# Recognizing the loops and strands of a putative acetyltransferase

A tyrosine on a loop is the landmark of this site on a putative acetyltransferase from Bacillota, offering both an aromatic ring and a stretch of backbone to an 83-residue minibinder.

Target sequence: MLYRLPGLDDEAILRDYVQEHYDYGEQHISASYSLTSMAYGDWVEKIKRCAETGEGESGRSLVLLCFDQERLVGLLSVRYELSRELSESIGDIGYGVRPTERRKGYATIMLRHALDICREKGKTSVIVGCYKDNVASARTIQKNGGVFIGENDNYTKGRPSLYFRIDL

Starting binder: MFTLERLLRLFEELADLFSDPAGMVPEEESDPEAAEKQLEAILKAIEESGSDSLVKKLIKFFAKNPRVFFSVYDAFQRYLRRQ

Predicted starting complex, target first:
């Protein structure tokens, strides 16, 4: 697996990645932030700024393209400078795998890589959340040592979110 | 000093954070009257103190109430258009 920041030359591959989600009836693209709502060049500069200097109150963060050889299989978000309040609400790590590459173990490998990054950045634990009905994500988190710490429906009334802690 | 321009920047940052890398996207509360009242309280707090501690209070509030955030953000955008 190759992990790297997006560059200006990645627009076509990311458009194809986004379109595959739409083709499968999925409007939300995990770990993409504002990819679909900003001009591409502005998004690349924003991601670069977040990685190098950080942004406002959320600190530094990474958005990584995840390649298996030359194929973009997923996106990985690592936020390692969040406040406790934000960490407990939005989680420290997000990830997604494109529909045609799911259930091949990529999410487990990608989350493991994010944990390595967080460990290198000096974190001793991370919080990762998912909707309760997203059984695949909960399984991925548990495979990486996630211990359940709570649930609430603060994001969507009547649809619980599960929160896990992973000790590093 | 915490100003309206800084509130806009904070809201833009929170909008991005709540766009959710973990596949969770907050469902917007459909109570525009409550959102307007919450915005009025925020604007009053800026006028009365304008202190940087308000930033931490807003982050703490919206972290616990992500469904309310986008309604308040929409109310703020409407407020700015009226100015």

That tyrosine is the target's Y155, which meets a loop and the fourth helix of the starting binder. The binder's first helix lies against target Y33, S58 and I90, and its third against target E57, E85 and L86. All structures here are computed, and each change in binding reflects how a prediction model rates the interface, with nothing measured.

## The patch around target S34 and K46

The first candidate carries D16E. Binder D16 rests on target Y33, hydrogen-bonds to S34 and forms a salt bridge with K46. The modelled interaction gets stronger, and E16 is kept. Glutamate retains those contacts and adds a bond to the S34 backbone, while binder R67 gains contact with target K157. The longer side chain may reach its partners more comfortably, despite approaching the like charge of target E55.

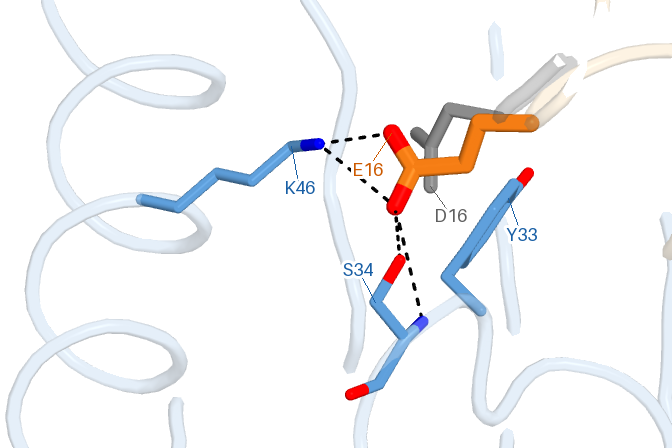
D16E beside target Y33, S34 and K46, with the old side chain gray, the new one orange and target residues blue. Each close-up shows one of several predicted models, with close polar atoms joined by dashes; the text goes by what most predictions agree on, which may be fewer bonds.

## The strands near target Y155

Next come G23L and I59V. Binder G23 only grazes target H28, S30 and Y131, while I59 lies against E57 and L86. Predicted binding is reduced, and both are dropped. L23 reaches target I90, Y155 and Y163, and V59 keeps the same partners, but binder M24 loses target G129 and S161. The leucine may crowd its neighbor, though the smaller valine could also contribute.

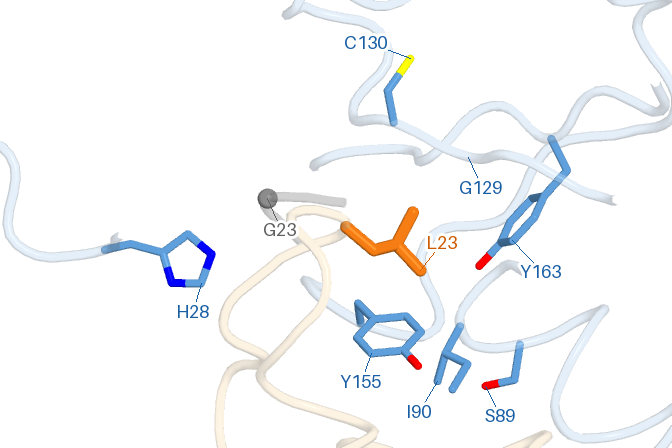
G23L among target H28, I90, Y155 and Y163.

A22R is paired with V55A. Binder A22 sits at the edge of contact with target residues including G129 and C130, and V55 leans on E57. This candidate comes out ahead in the prediction and becomes the best design so far. R22 lies along target G129, Y131 and Y155, partly replacing binder M24. It hydrogen-bonds to target S161, Y163 and the S89 backbone, and through its own backbone to Y131. A55 largely withdraws from target E57, which gains a salt bridge with binder R6. Arginine's reach and hydrogen-bond donors probably explain the gain, but neither substitution is tested alone.

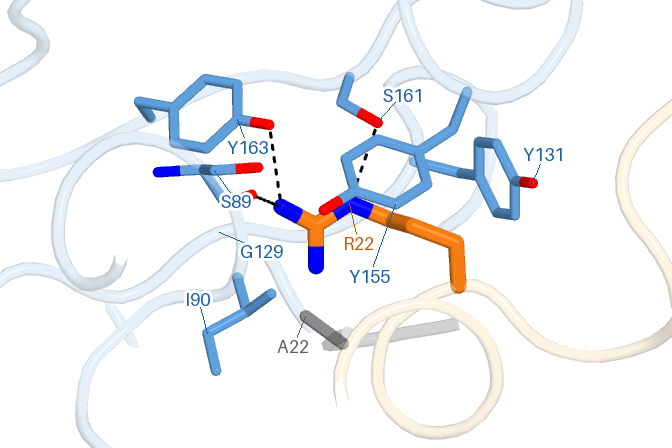
A22R near target S89, Y131, S161 and Y163, with the old binder laid onto the new pose.

## Along the binder's first helix

E16G and P66N alter the glutamate bound to target S34 and K46 and a proline resting on N154 and Y155. The predicted effect is negative, so neither stays. G16 has no lasting contact, while N66 touches target N154 and bonds to S89. That bond probably cannot repay the lost polar network, and glycine may also loosen the helix.

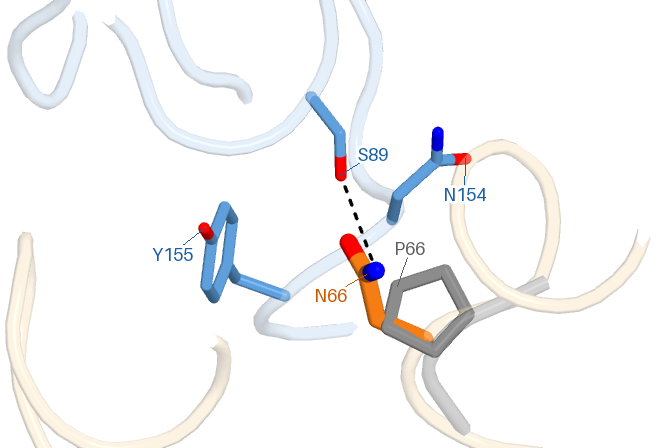
P66N beside target S89, N154 and Y155.

Another candidate combines E16D, at the same S34 and K46 patch, with R22M, replacing the arginine bonded to target S161 and Y163. It falls behind in the prediction. D16 keeps the glutamate's contacts, whereas M22 settles against target I90, V128, G129 and Y163 without hydrogen bonds. Nonpolar packing seems an incomplete replacement, though the shorter acid may share the cost.

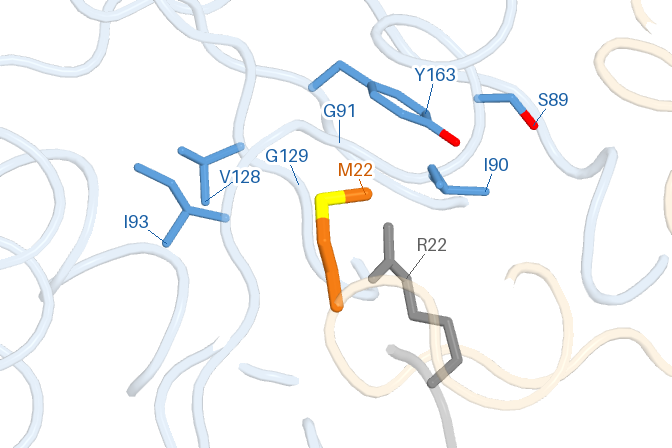
R22M near target I90, V128, G129 and Y163, with the old binder superimposed on the new pose.

E13N arrives with L17F. Binder E13 bonds to the target's S58 side chain and the backbone of E57 and S58, while L17 touches R79 and I90. The modelled interaction weakens. F17 spreads onto target Y33, S58 and L82 as well, but N13 bonds only to the E55 backbone. Releasing that loop may cost more than the ring supplies.

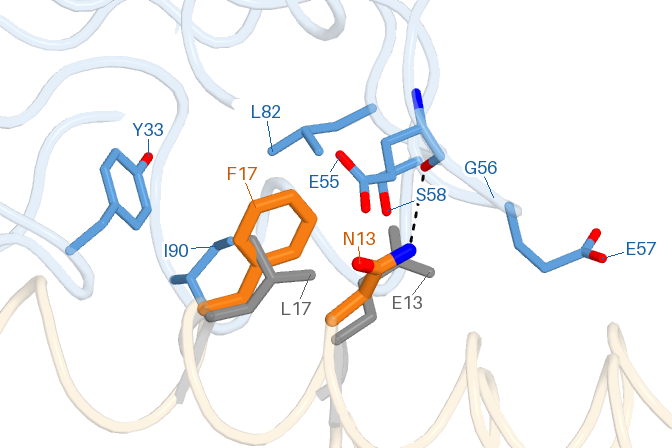
L17F and E13N with target Y33, E55, S58, L82 and I90.

E16I and R22F put hydrophobic groups in place of the acid paired with target K46 and the arginine bonded to S161 and Y163. Together they are predicted to be harmful. I16 still touches target Y33 and K46, and F22 covers much of the arginine's surface, yet the hydrogen bonds and salt bridge at these positions disappear. Covering these patches appears to be worth less than matching their polar groups.

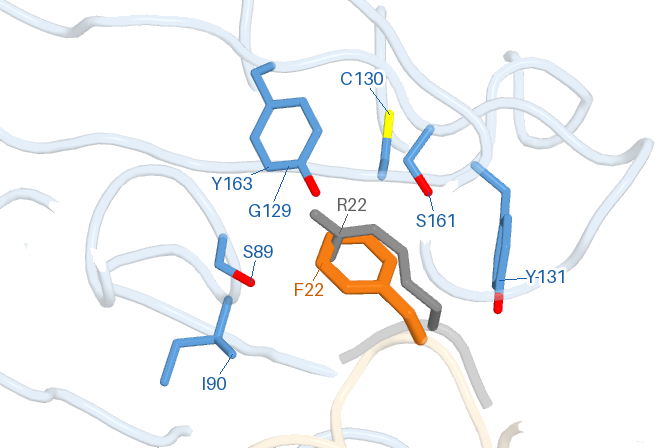
R22F against target I90, G129, Y131 and Y163.

R9N changes a binder residue with no persistent target contact. Predicted binding is essentially unchanged, and R9 stays. Asparagine finds no partner either, which likely explains the indifference.

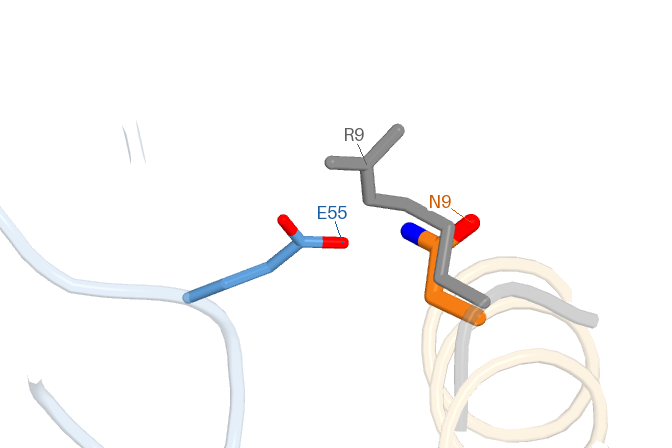
R9N with target E55.

L10Y and L14I follow. Binder L10 rests against target E57, and L14 just brushes L86. The pair comes out behind in the prediction. Y10 hardly meets E57, I14 has no stable contact, and binder R6 loses its salt bridge to E57. The leucines may help seat this part of the helix.

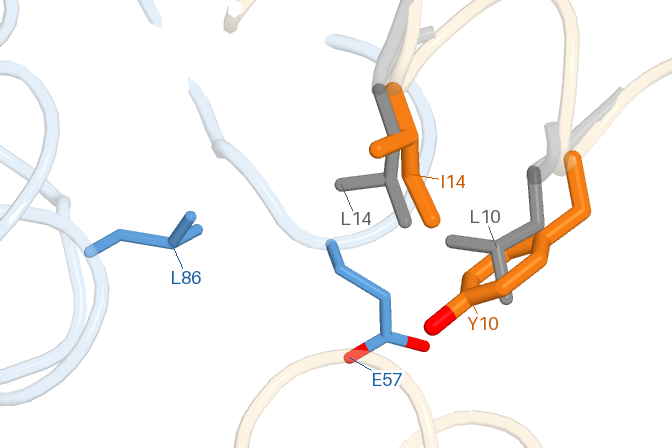
L10Y and L14I near target E57 and L86.

E13N returns, now with G23S. Binder E13 holds the target's E57–S58 backbone, and the G23 backbone bonds to target H28. The predicted effect is negative, leaving the best design so far as it is. N13 bonds only to S58, S23 touches H28 without the backbone bond, and binder R22 loses its bond to target Y131. Asparagine again seems a poor substitute for glutamate's reach and charge, although it is never tested alone.

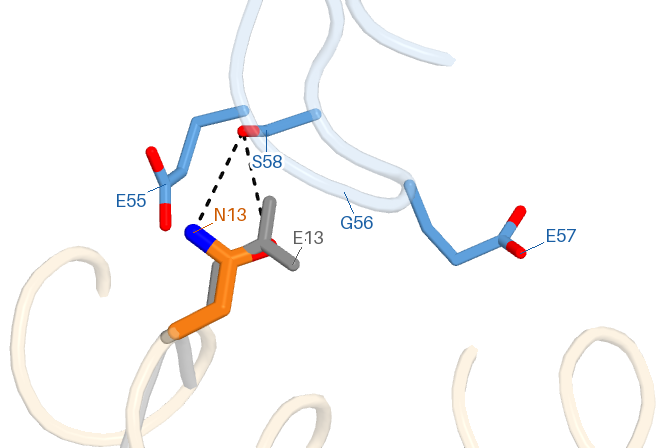
E13N beside the target loop from E55 to S58.

## The end of the first helix and the adjoining loop

P21A and P26I replace a binder proline touching target I90 and another skimming Y155. Predicted binding is improved, and both substitutions are carried forward. A21 still touches I90, I26 has no regular partner, and binder R22 and G23 lose some contacts, so the contacts do not explain the gain. Alanine may simply suit the helix better than proline.

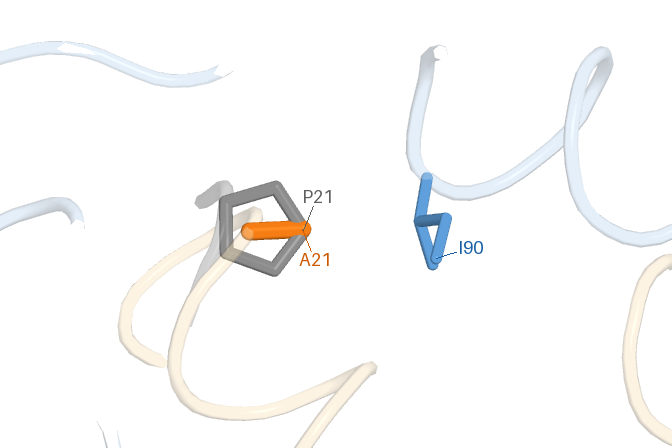
P21A beside target I90.

L17F is now combined with R22D. Binder L17 touches target I90, while R22 lies along G129, Y131 and Y155 and bonds to S161 and Y163. The modelled interaction gets much weaker. F17 again makes broader contact, but D22 abandons the arginine's partners for a salt bridge with target R79. A short acid probably cannot span the same surface, though F17 may add to the loss.

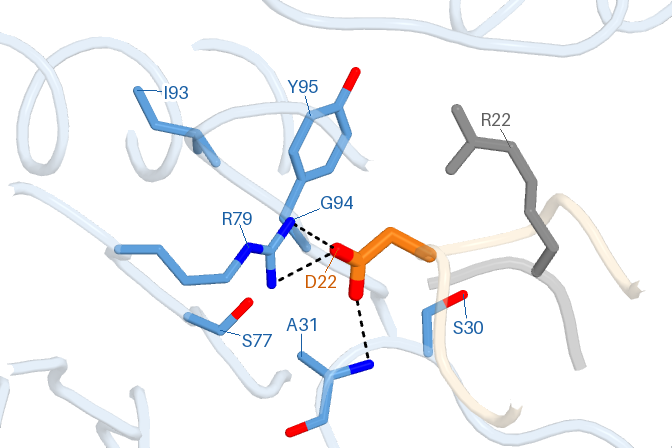
R22D near target S30, R79 and I93, with the old binder laid onto the new pose.

D20Y and R22N change that same arginine and an aspartate bonded to the target backbone at A31, S32 and Y33. Predicted binding is greatly reduced. Y20 holds only Y33, and N22 bonds to the target backbone at I90 and G129, without reaching S161 or Y163. Disrupting both polar networks at once plausibly accounts for the large loss.

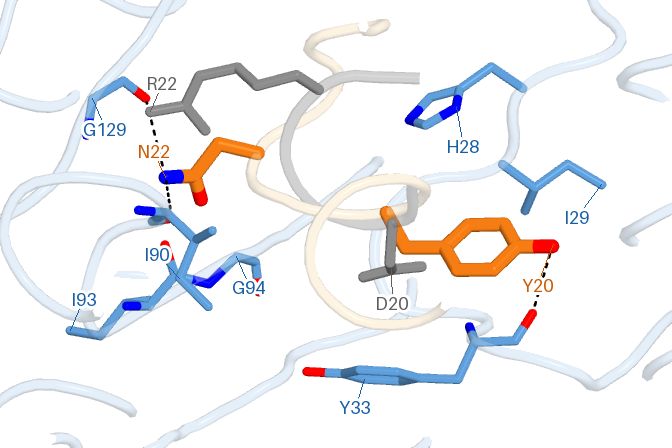
R22N and D20Y near target H28, Y33, I90 and G129, with the old binder superimposed on the new pose.

D20F alone replaces the aspartate that grips the target's A31–Y33 backbone. It is predicted to be harmful, and D20 remains. F20 lies on target Y33 and S34 without hydrogen bonds, and binder E16 and R22 each lose a bond. This loop appears to prefer a compact acceptor for its backbone NH groups to an aromatic ring.

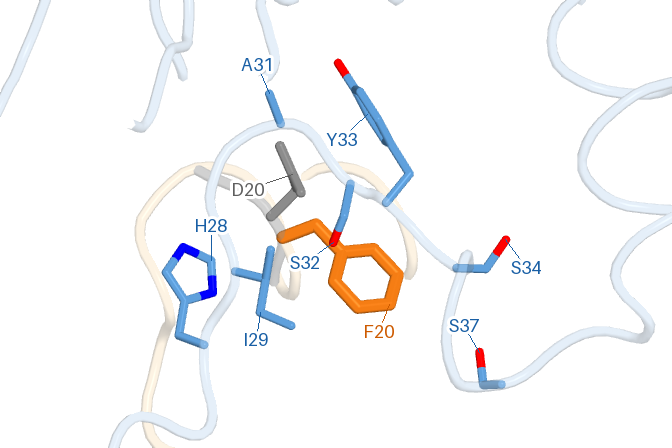
D20F beside target A31, S32, Y33 and S34.

## The other helices and the loop around target N154

E16D is tried with K64E. Binder E16 engages target Y33, S34 and K46, and the K64 backbone bonds to N154. The candidate trails the best design so far in the prediction. Both new residues keep the same contacts, leaving the result unexplained by them. A less comfortable reach at 16 or the charge reversal at 64 could be responsible.

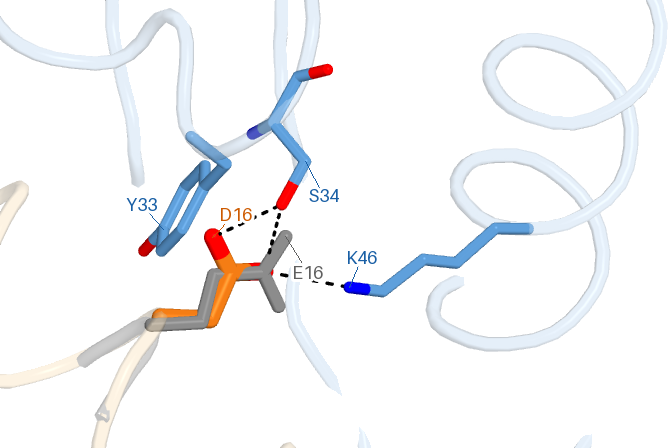
E16D with target Y33, S34 and K46.

R22E and R67E reverse the charges of the arginine bonded to target S161 and Y163 and the one bonded to the D153 and N154 backbone. The predicted effect is strongly negative, and both arginines stay. E22 retains target Y131, Y155 and S161 but loses G129 and Y163, while E67 scarcely reaches N154. Glutamate's side chain cannot donate hydrogen bonds to backbone carbonyls as arginine's does, a likely part of the cost.

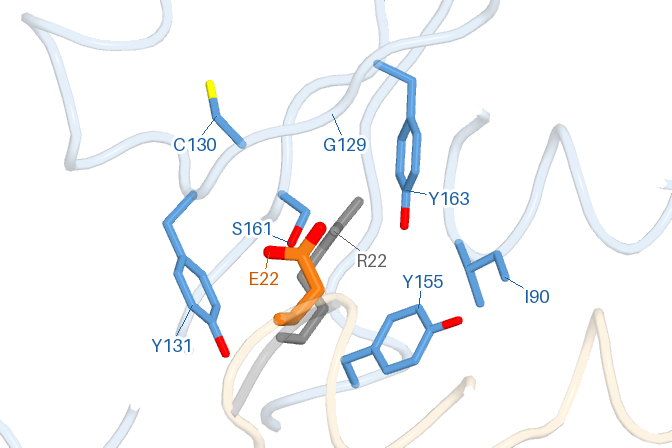
R22E among target Y131, Y155, S161 and Y163.

Q38M and F61Y alter binder residues with no sustained target contact. They are predicted to be harmless but bring no clear gain and are not kept. Neither new side chain engages the target, presumably why so little changes.

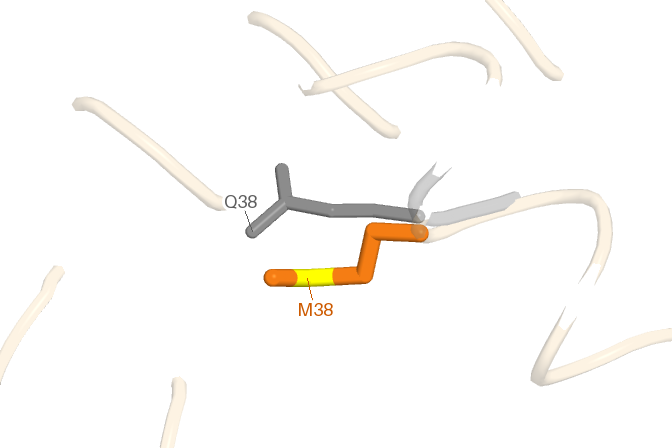
Q38M, with no target residue near enough to draw.

## The whole interface

The best design overall carries D16E, P21A, A22R, P26I and V55A. Its predicted binding is far stronger than the starting binder's, and its interface is modelled with confidence.

Final binder: MFTLERLLRLFEELAELFSDARGMVIEEESDPEAAEKQLEAILKAIEESGSDSLAKKLIKFFAKNPRVFFSVYDAFQRYLRRQ

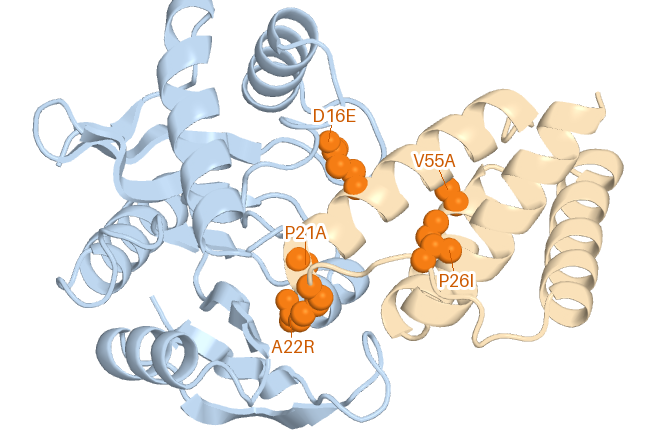
The final complex, with the target pale blue, the binder pale orange and side chains that differ from the start as orange spheres.

The predictions favor a first helix whose polar side chains match the target's loops and strands. They prefer glutamate at binder position 16 for target S34 and K46, and aspartate at 20 for the A31–Y33 backbone, both supported by single substitutions. Paired substitutions point to glutamate at 13 for the target's E57–S58 loop, arginine at 22 for the surface around Y131, Y155, S161 and Y163, and, on the fourth helix, arginine at 67 for the D153–N154 backbone.

Around these anchors, the favored design keeps leucines at binder positions 10, 14 and 17 and glycine at 23, and does without prolines at 21 and 26. Positions 9, 38 and 61 tolerate the changes tried. The predictions argue against shortening the polar anchors or exchanging them for hydrophobic bulk, and the largest predicted losses all come in candidates that replace R22 with an acid or asparagine.